The target was a DUF6894 family protein from Chelativorans sp., possibly a single domain of it.

Target sequence: MPFYRFHLKPDQKLPHCMDEEVLLPNTEAALKEATRTCGEMIRDIDGLPLGCEWRMEVADEEGPIFAITVGAKQMRWASR

Starting antibody Fv, numbered sequentially along each chain: VH: EVQLQQSGAELVKAGASVKLSCPASGLTSPYYRMHWVKQRPEQGLEWIGRIFVAWGSTKFDPKFQGKATITADTSSNTAYLQLSSLTSEDTAVYYCARVLIGAADYWGQGTTLTVSS VL: DIQMTQSSSSFSVSLGDRVTITCKATEDIDDDLAWYQQKPGSAPRLLISGASILNTGVPSRFSGSGSGKDYTLSITSLQTEDVATYYCQQHYSLPYTFGGGTKLEIK

Backbone model:
Amino acid sequence: MPFYRFHLKPDQKLPHCMDEEVLLPNTEAALKEATRTCGEMIRDIDGLPLGCEWRMEVADEEGPIFAITVGAKQMRWASR
Amino acid sequence: EVQLQQSGAELVKAGASVKLSCPASGLTSPYYRMHWVKQRPEQGLEWIGRIFVAWGSTKFDPKFQGKATITADTSSNTAYLQLSSLTSEDTAVYYCARVLIGAADYWGQGTTLTVSS
Amino acid sequence: DIQMTQSSSSFSVSLGDRVTITCKATEDIDDDLAWYQQKPGSAPRLLISGASILNTGVPSRFSGSGSGKDYTLSITSLQTEDVATYYCQQHYSLPYTFGGGTKLEIK
């Protein structure tokens, strides 16, 4: 069973927020688990800061395979 | 509201083991880390280790390898710290603290452990 | 292991003062630095994460700054409830070490 490393980086200035390792059968399973983990952690945040990105990078022994990026972007200033 | 309600004070003889509990309420999923922190009387804070509750994966400060064991029960959202072969150096307050992203944003009230000879 | 040093173990301060507490890492920790406040008999409380991000509910007289190895916590217009011990902690690499603490005392 291959080993996958999950690395969470909130943005370029604040890397290394999470560094966890887990055994999963394949890359498809790693993507499903990464998606679930990212979603569950984000749900518990009390409002994503505007202008920040969160990047969950998943790697195996050969290096990074994929990343999930989430961000909140300000489009205009609200009057209220 | 997230609350960490640590177990009550313990008085335990040297050489024995103890298991401290940290039940969490107000958390809807196990996708977070629970950290354990030691504070001896009139001393600073020492990081012991942590568990990523969803996966049960643990990491420790090397100074606590062999001394501390960290476990969790996802069904009750409870983390545990077990300390073995207790000595007077283990007399301290032990805190659990929830970490979602990087820093510990919720802390338990602490459990006082007293090790008697 | 990354060691965190708070060079002053205590400060004598007066109400209304501006107070600066420093924290030094042995390696670059890329702003992965938290500040905690601990009052006697209580658990630590998170003030600042990511070197400069004020935690919810923390008064705006608290602020954090710094980069690389050198970080500071500043308190403007010190109030009686700010008398406490302040700890920094790096969350860059395992083990996540704390500084030795800086205790504020009223003159």

Every structure here is a computer model, and every statement about binding is a prediction drawn from those models rather than a measurement.

The first step made the swap VH W55Y, and this variant lost predicted affinity. In CDR-H2, the tryptophan had rested against the target's strand residues F6, M18, E20 and V22 and reached E33 on a helix, to which it also made a hydrogen bond. The tyrosine variant could not be placed reliably on the target, so its contacts were unknown. A single ring may have been too small to span strand and helix as the indole did. The starting design remained the running best.

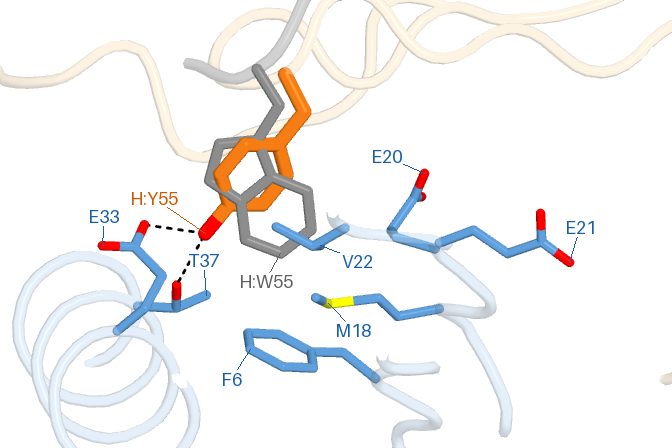
VH W55Y near target F6, M18, E20, V22 and E33, with the old side chain in gray, the new one in orange and target residues in blue. Dashes in these pictures mark polar contacts in a single prediction; only those that persist from model to model count as bonds in the text.

In the VL D32E variant, the modelled interaction with the target was roughly preserved. This CDR-L1 aspartate had only grazed the target loop at L14, P15 and H16. Glutamate kept the negative charge and, being one carbon longer, came to rest against target P10. That contact apparently added little, and the swap was not kept.

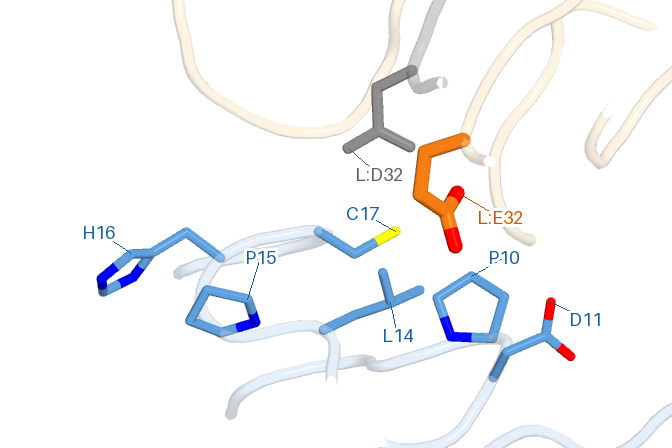
VL D32E beside target P10, L14, P15 and H16.

Next came VH Y31R with VL D30N, a pair predicted to weaken binding. The CDR-H1 tyrosine had lain along the target helix at R36, T37 and E40, hydrogen bonding to R36, while VL D30 had just brushed target Q12. The variant had no dependable bound structure. With an aromatic ring and a negative charge removed together, the loss could not be assigned to either swap, and both were dropped.

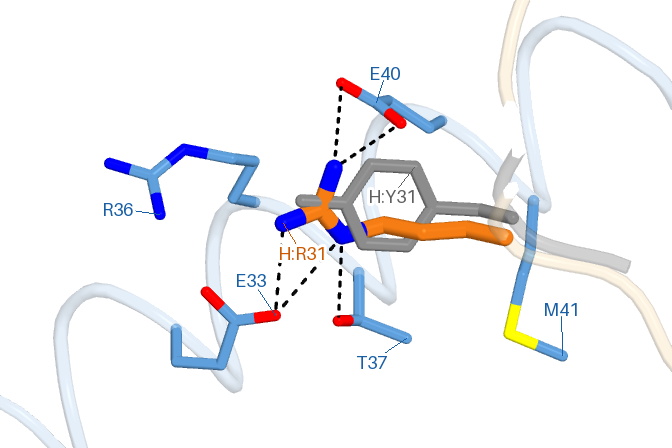
VH Y31R beside target E33, R36, T37 and E40.

The variant combining VH I101D and VL D30S showed sharply reduced predicted binding. VH I101, in CDR-H3, had nestled against target C17, I45 and W54, a largely nonpolar patch. A carboxylate pays a steep price for leaving water to sit on such a surface, which made the aspartate a plausible culprit. However, VL D30 changed too, and the model offered no trustworthy placement to settle the matter. The running best stayed as it was.

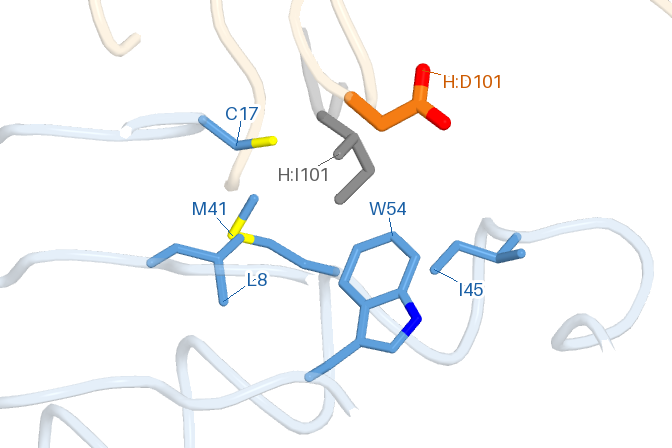
VH I101D, laid onto the earlier design's pose, near target C17, I45 and W54.

Applied to the starting design, VH T28I was predicted to be detrimental to binding. The CDR-H1 threonine had formed a hydrogen bond with R43 on the target helix. Isoleucine is also branched at its beta carbon, but it has no hydroxyl to offer an arginine. Losing that bond was a likely cause, though the variant's position on the target was uncertain. The threonine stayed.

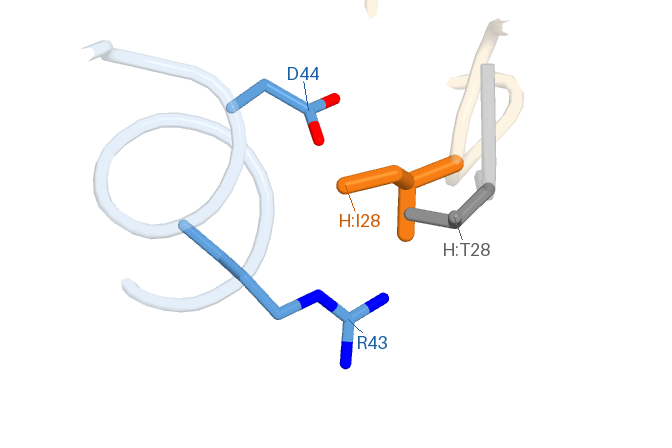
VH T28I next to target R43 and D44.

Computed affinity after VL D31N with VL G50Y stood far below that of the running best. VL D31 had leaned on K13 in the target loop and formed a salt bridge with it, which a neutral asparagine cannot do. VL G50, in CDR-L2, had made no consistent contact, and a tyrosine there added considerable bulk. Lost charge pairing or crowding could each have hurt, but no reliable complex emerged to distinguish them. Neither swap was kept.

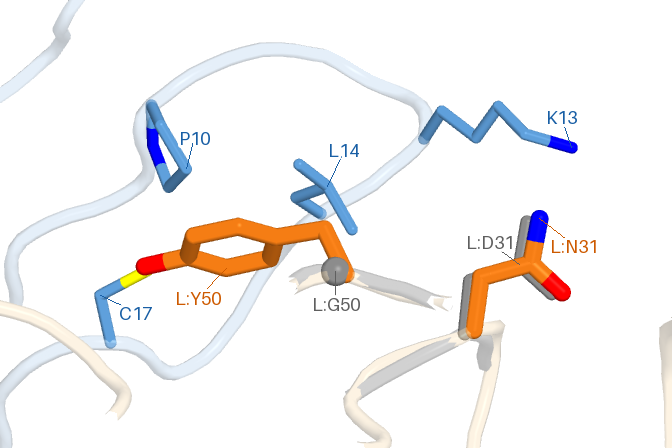
VL G50Y and VL D31N, laid onto the earlier design's pose, near target P10, K13, L14 and C17.

The variant carrying VH Y31I and VH F52I lost predicted affinity. VH Y31 had covered part of the target helix, and VH F52, in CDR-H2, had lain over M18 and E20 on the strand. Isoleucine is hydrophobic but shorter than either aromatic side chain, and it may have fallen short of one surface or both. The model could not seat this variant with confidence, and the pair was discarded.

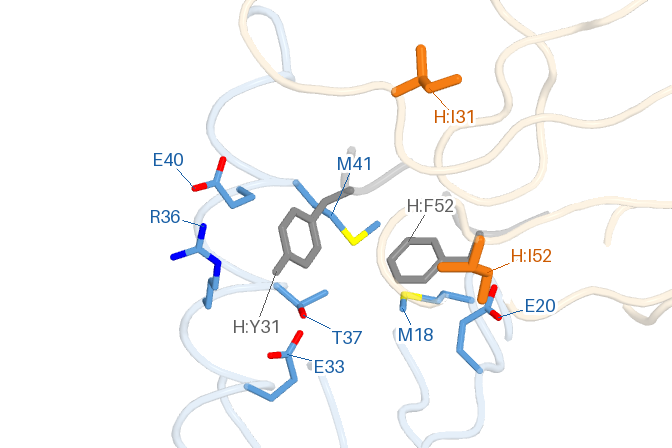
VH Y31I and VH F52I, laid onto the earlier design's pose, near target M18, E20, R36, T37 and E40.

In the VH F52K variant, the modelled interaction was greatly weakened. Lysine might seem a natural partner for target E20, but the phenylalanine had also covered target M18, and VH R50 already formed a salt bridge with E20. No credible bound arrangement was found. A flexible, charged chain was probably a poor substitute for a flat ring against methionine, and the phenylalanine was retained.

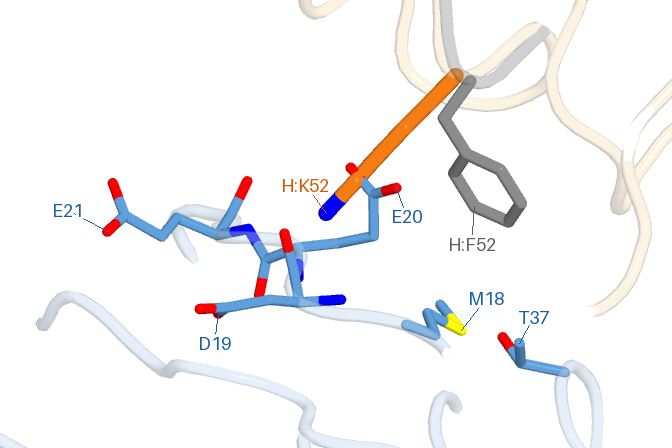
VH F52K, laid onto the earlier design's pose, near target M18, D19 and E20.

Then came VH W55S, which was predicted to weaken binding severely. Serine has almost none of the surface that tryptophan had spread across target F6, M18, E20, V22 and E33. Its contacts could not be modelled reliably, but the trend was informative: tyrosine had cost something, and the much smaller serine cost far more. This site seemed to need a large ring system, and the starting design was still the running best.

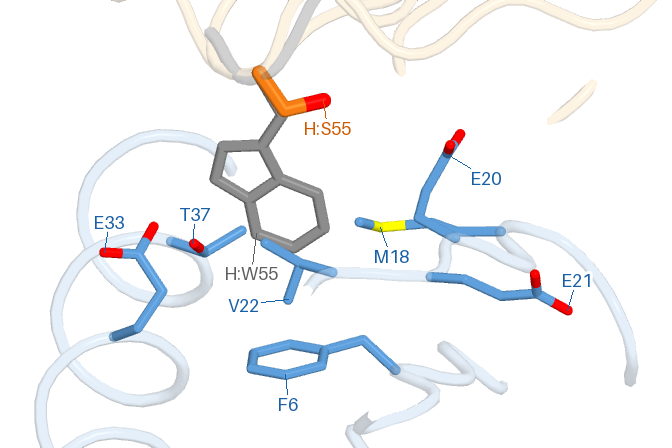
VH W55S, laid onto the earlier design's pose, near target F6, M18, E20, V22 and E33.

The VH R33Y variant showed greatly improved predicted binding. The CDR-H1 arginine had touched target M18 and hydrogen bonded to the backbone of C17. Tyrosine gave up that bond, lay against both M18 and E20, and formed hydrogen bonds with the D19 backbone and with E20. Elsewhere, VH F52 gained contact with target M41, and VL D32 gained a hydrogen bond to target H16.

A rigid ring tipped with a hydroxyl seemed well suited to this strand, where a methionine sits beside polar groups. This variant became the running best.

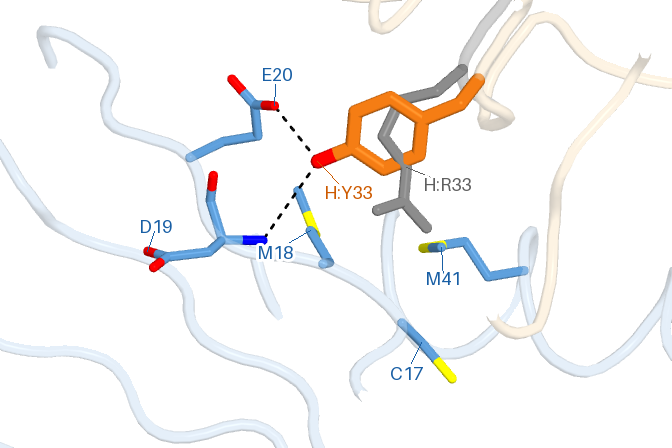
VH R33Y against target C17, M18, D19 and E20.

Applied to that new design, VH Y31N with VH F52Y was predicted to be detrimental. The asparagine hydrogen bonded to target E40 and touched M41, but it lacked the old tyrosine's coverage of R36, T37 and E40. VH Y52 still lay over target M18 and E20, though it lost the phenylalanine's contact with M41. Across the interface, VL D32 lost its hydrogen bonds to target H16 and its backbone. The new contacts apparently did not make up for the lost ones, and both swaps were set aside.

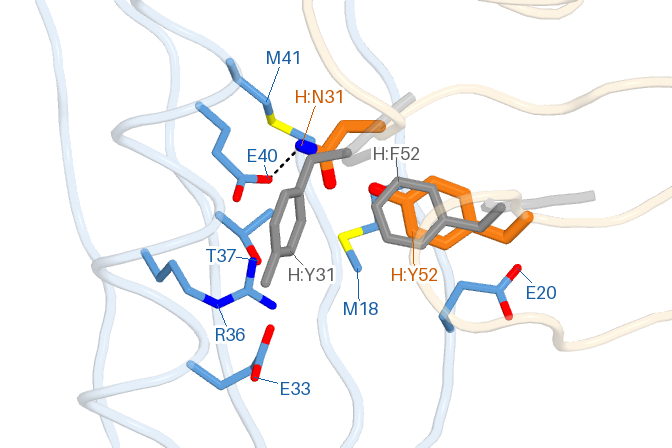
VH Y31N and VH F52Y near target M18, E20, R36, T37, E40 and M41.

Computed affinity after VH Y31R with VH S57R stood above that of the running best. Like the tyrosine, VH R31 lay along target R36, T37 and E40, but it added salt bridges to E33 and E40 and a hydrogen bond to T37, at the price of sitting near the positive R36. In CDR-H2, VH S57 had hydrogen bonded to target E20. Its replacement reached across F3, E20 and E21, formed salt bridges with the glutamates and bonded to the E21 backbone. VH S29 also gained a hydrogen bond to target E40, and VH W55 picked up contact with E21.

Both arginines met acidic surfaces, which probably explained the gain, but neither was tested alone. VH Y31R had also been part of a losing pair earlier, with a different partner and before VH R33Y, so its own contribution remained unclear. Both swaps were carried forward in the new running best.

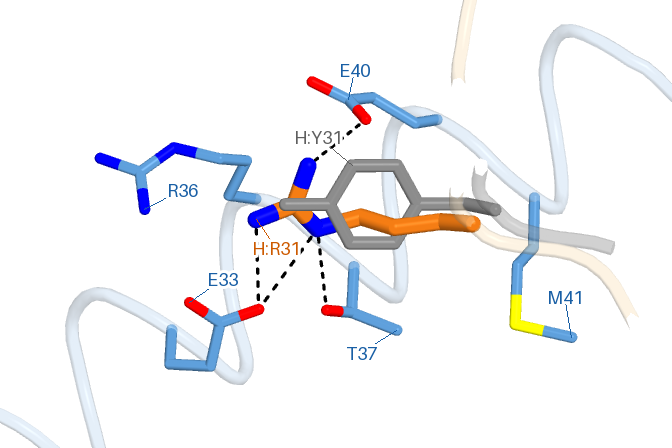
VH Y31R along target E33, R36, T37 and E40.

The variant with VL D30W and VL D32Y lost predicted affinity. In the running best, VL D30 formed a salt bridge with target K9, and VL D32 hydrogen bonded to H16 and its backbone. Those bonds gave way to a tryptophan resting on target L14 and a tyrosine lying against P10, L14 and P15, bonded to the P15 backbone.

The effects spread further. VL Y92 gained contact with target P15, and VH K59 took up a bond to the D19 backbone as VH R50 lost one. VH F52 and VH W55 lost touch with target E20 and E21, respectively. The larger rings may have shifted the binder while sacrificing useful polar pairs, and the aspartates were kept.

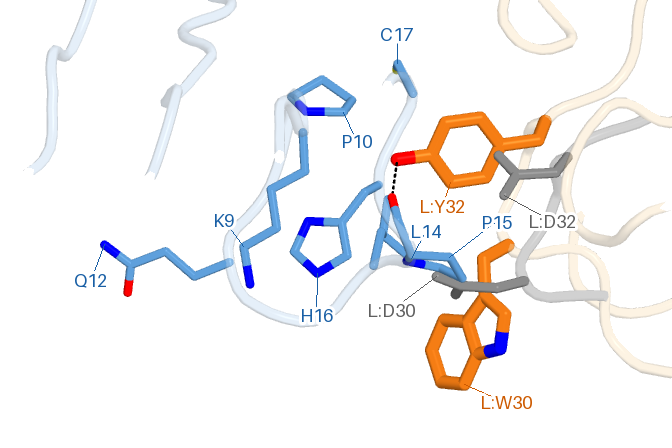
VL D30W and VL D32Y near target K9, P10, L14, P15 and H16.

In the VL I53F variant, the modelled interaction was essentially preserved. Both isoleucine and phenylalanine at this CDR-L2 position leaned on target L14, and the ring found no new partner. Either nonpolar side chain seemed adequate, so the running best did not change.

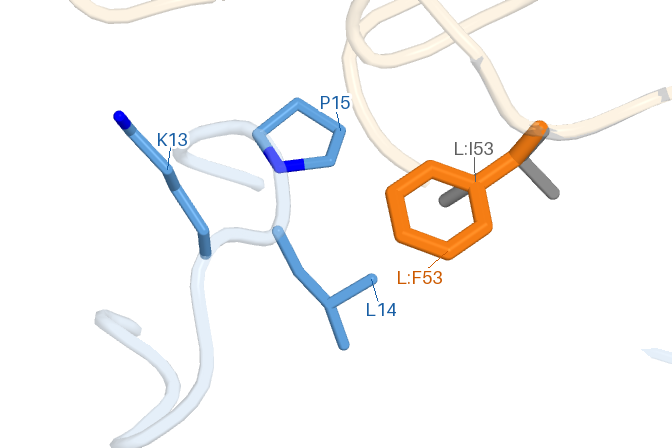
VL I53F beside target K13, L14 and P15.

The swap VH I101T was predicted to leave binding about as it was. Threonine held on to target C17 and W54 but no longer reached I45. The patch evidently tolerated a smaller, somewhat polar residue. Set beside the earlier variant containing aspartate, this hinted that a neutral, branched side chain mattered more than contact with I45. The isoleucine stayed.

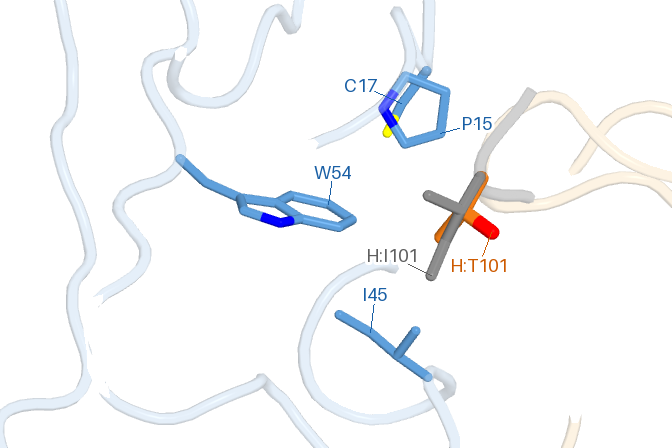
VH I101T near target C17, I45 and W54.

The VH Y33K variant showed drastically reduced predicted binding. It removed the ring that lay over target M18 and E20, along with the hydroxyl that bonded to E20 and the D19 backbone. The lysine variant had no reliable placement. Since arginine had also fared much worse than tyrosine here, the site appeared to favor a ring with a hydroxyl over a positive charge, despite the acids nearby. The swap was rejected.

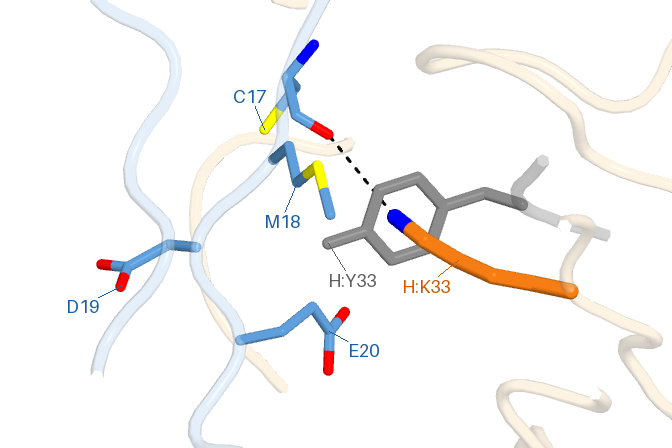
VH Y33K near target C17, M18, D19 and E20.

The best design overall carried VH Y31R, VH R33Y and VH S57R. It was predicted to bind far better than the starting design, although its modelled interface was only moderately confident.

Final sequence: VH: EVQLQQSGAELVKAGASVKLSCPASGLTSPRYYMHWVKQRPEQGLEWIGRIFVAWGRTKFDPKFQGKATITADTSSNTAYLQLSSLTSEDTAVYYCARVLIGAADYWGQGTTLTVSS VL: DIQMTQSSSSFSVSLGDRVTITCKATEDIDDDLAWYQQKPGSAPRLLISGASILNTGVPSRFSGSGSGKDYTLSITSLQTEDVATYYCQQHYSLPYTFGGGTKLEIK

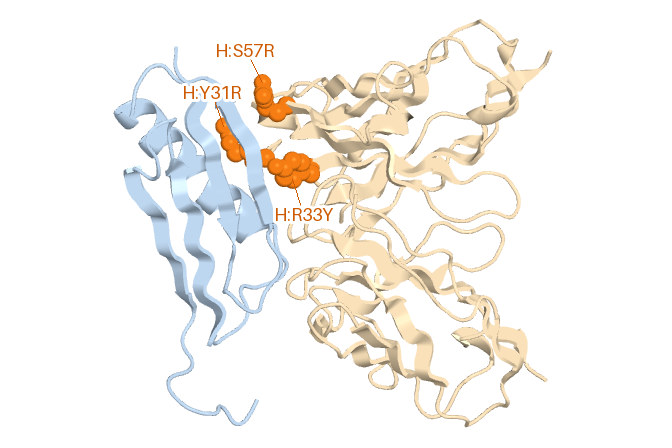
The whole final complex, with the target in pale blue, the binder in pale orange and the side chains that differ from the start as orange spheres.

Taken together, the predictions favored aromatic side chains over the target strand around M18 and E20: tyrosine at VH 33, phenylalanine at VH 52 and tryptophan at VH 55, reaching across to the helix. Around that core, they favored arginines at VH 31 and VH 57 as a pair, facing target E33 and E40 on one side and E20 and E21 on the other, with VH R50 also pairing with E20. VH 28 was better with a hydroxyl for target R43. The best model placed the nonpolar VH L100 against target M41, D44 and I45, while VH 101 accepted isoleucine or threonine against C17 and W54.

On the light chain, the predictions favored keeping the acidic CDR-L1 residues near target K9, K13 and H16, though the losses there all came from paired swaps. Either isoleucine or phenylalanine served at VL 53. They argued against shrinking VH W55 and against lysine at VH 33 or VH 52, and more tentatively against a charge at VH 101 or bulky rings at VL 30, 32 and 50. On this acidic face, positive charge looked useful when it came with the aromatic core intact.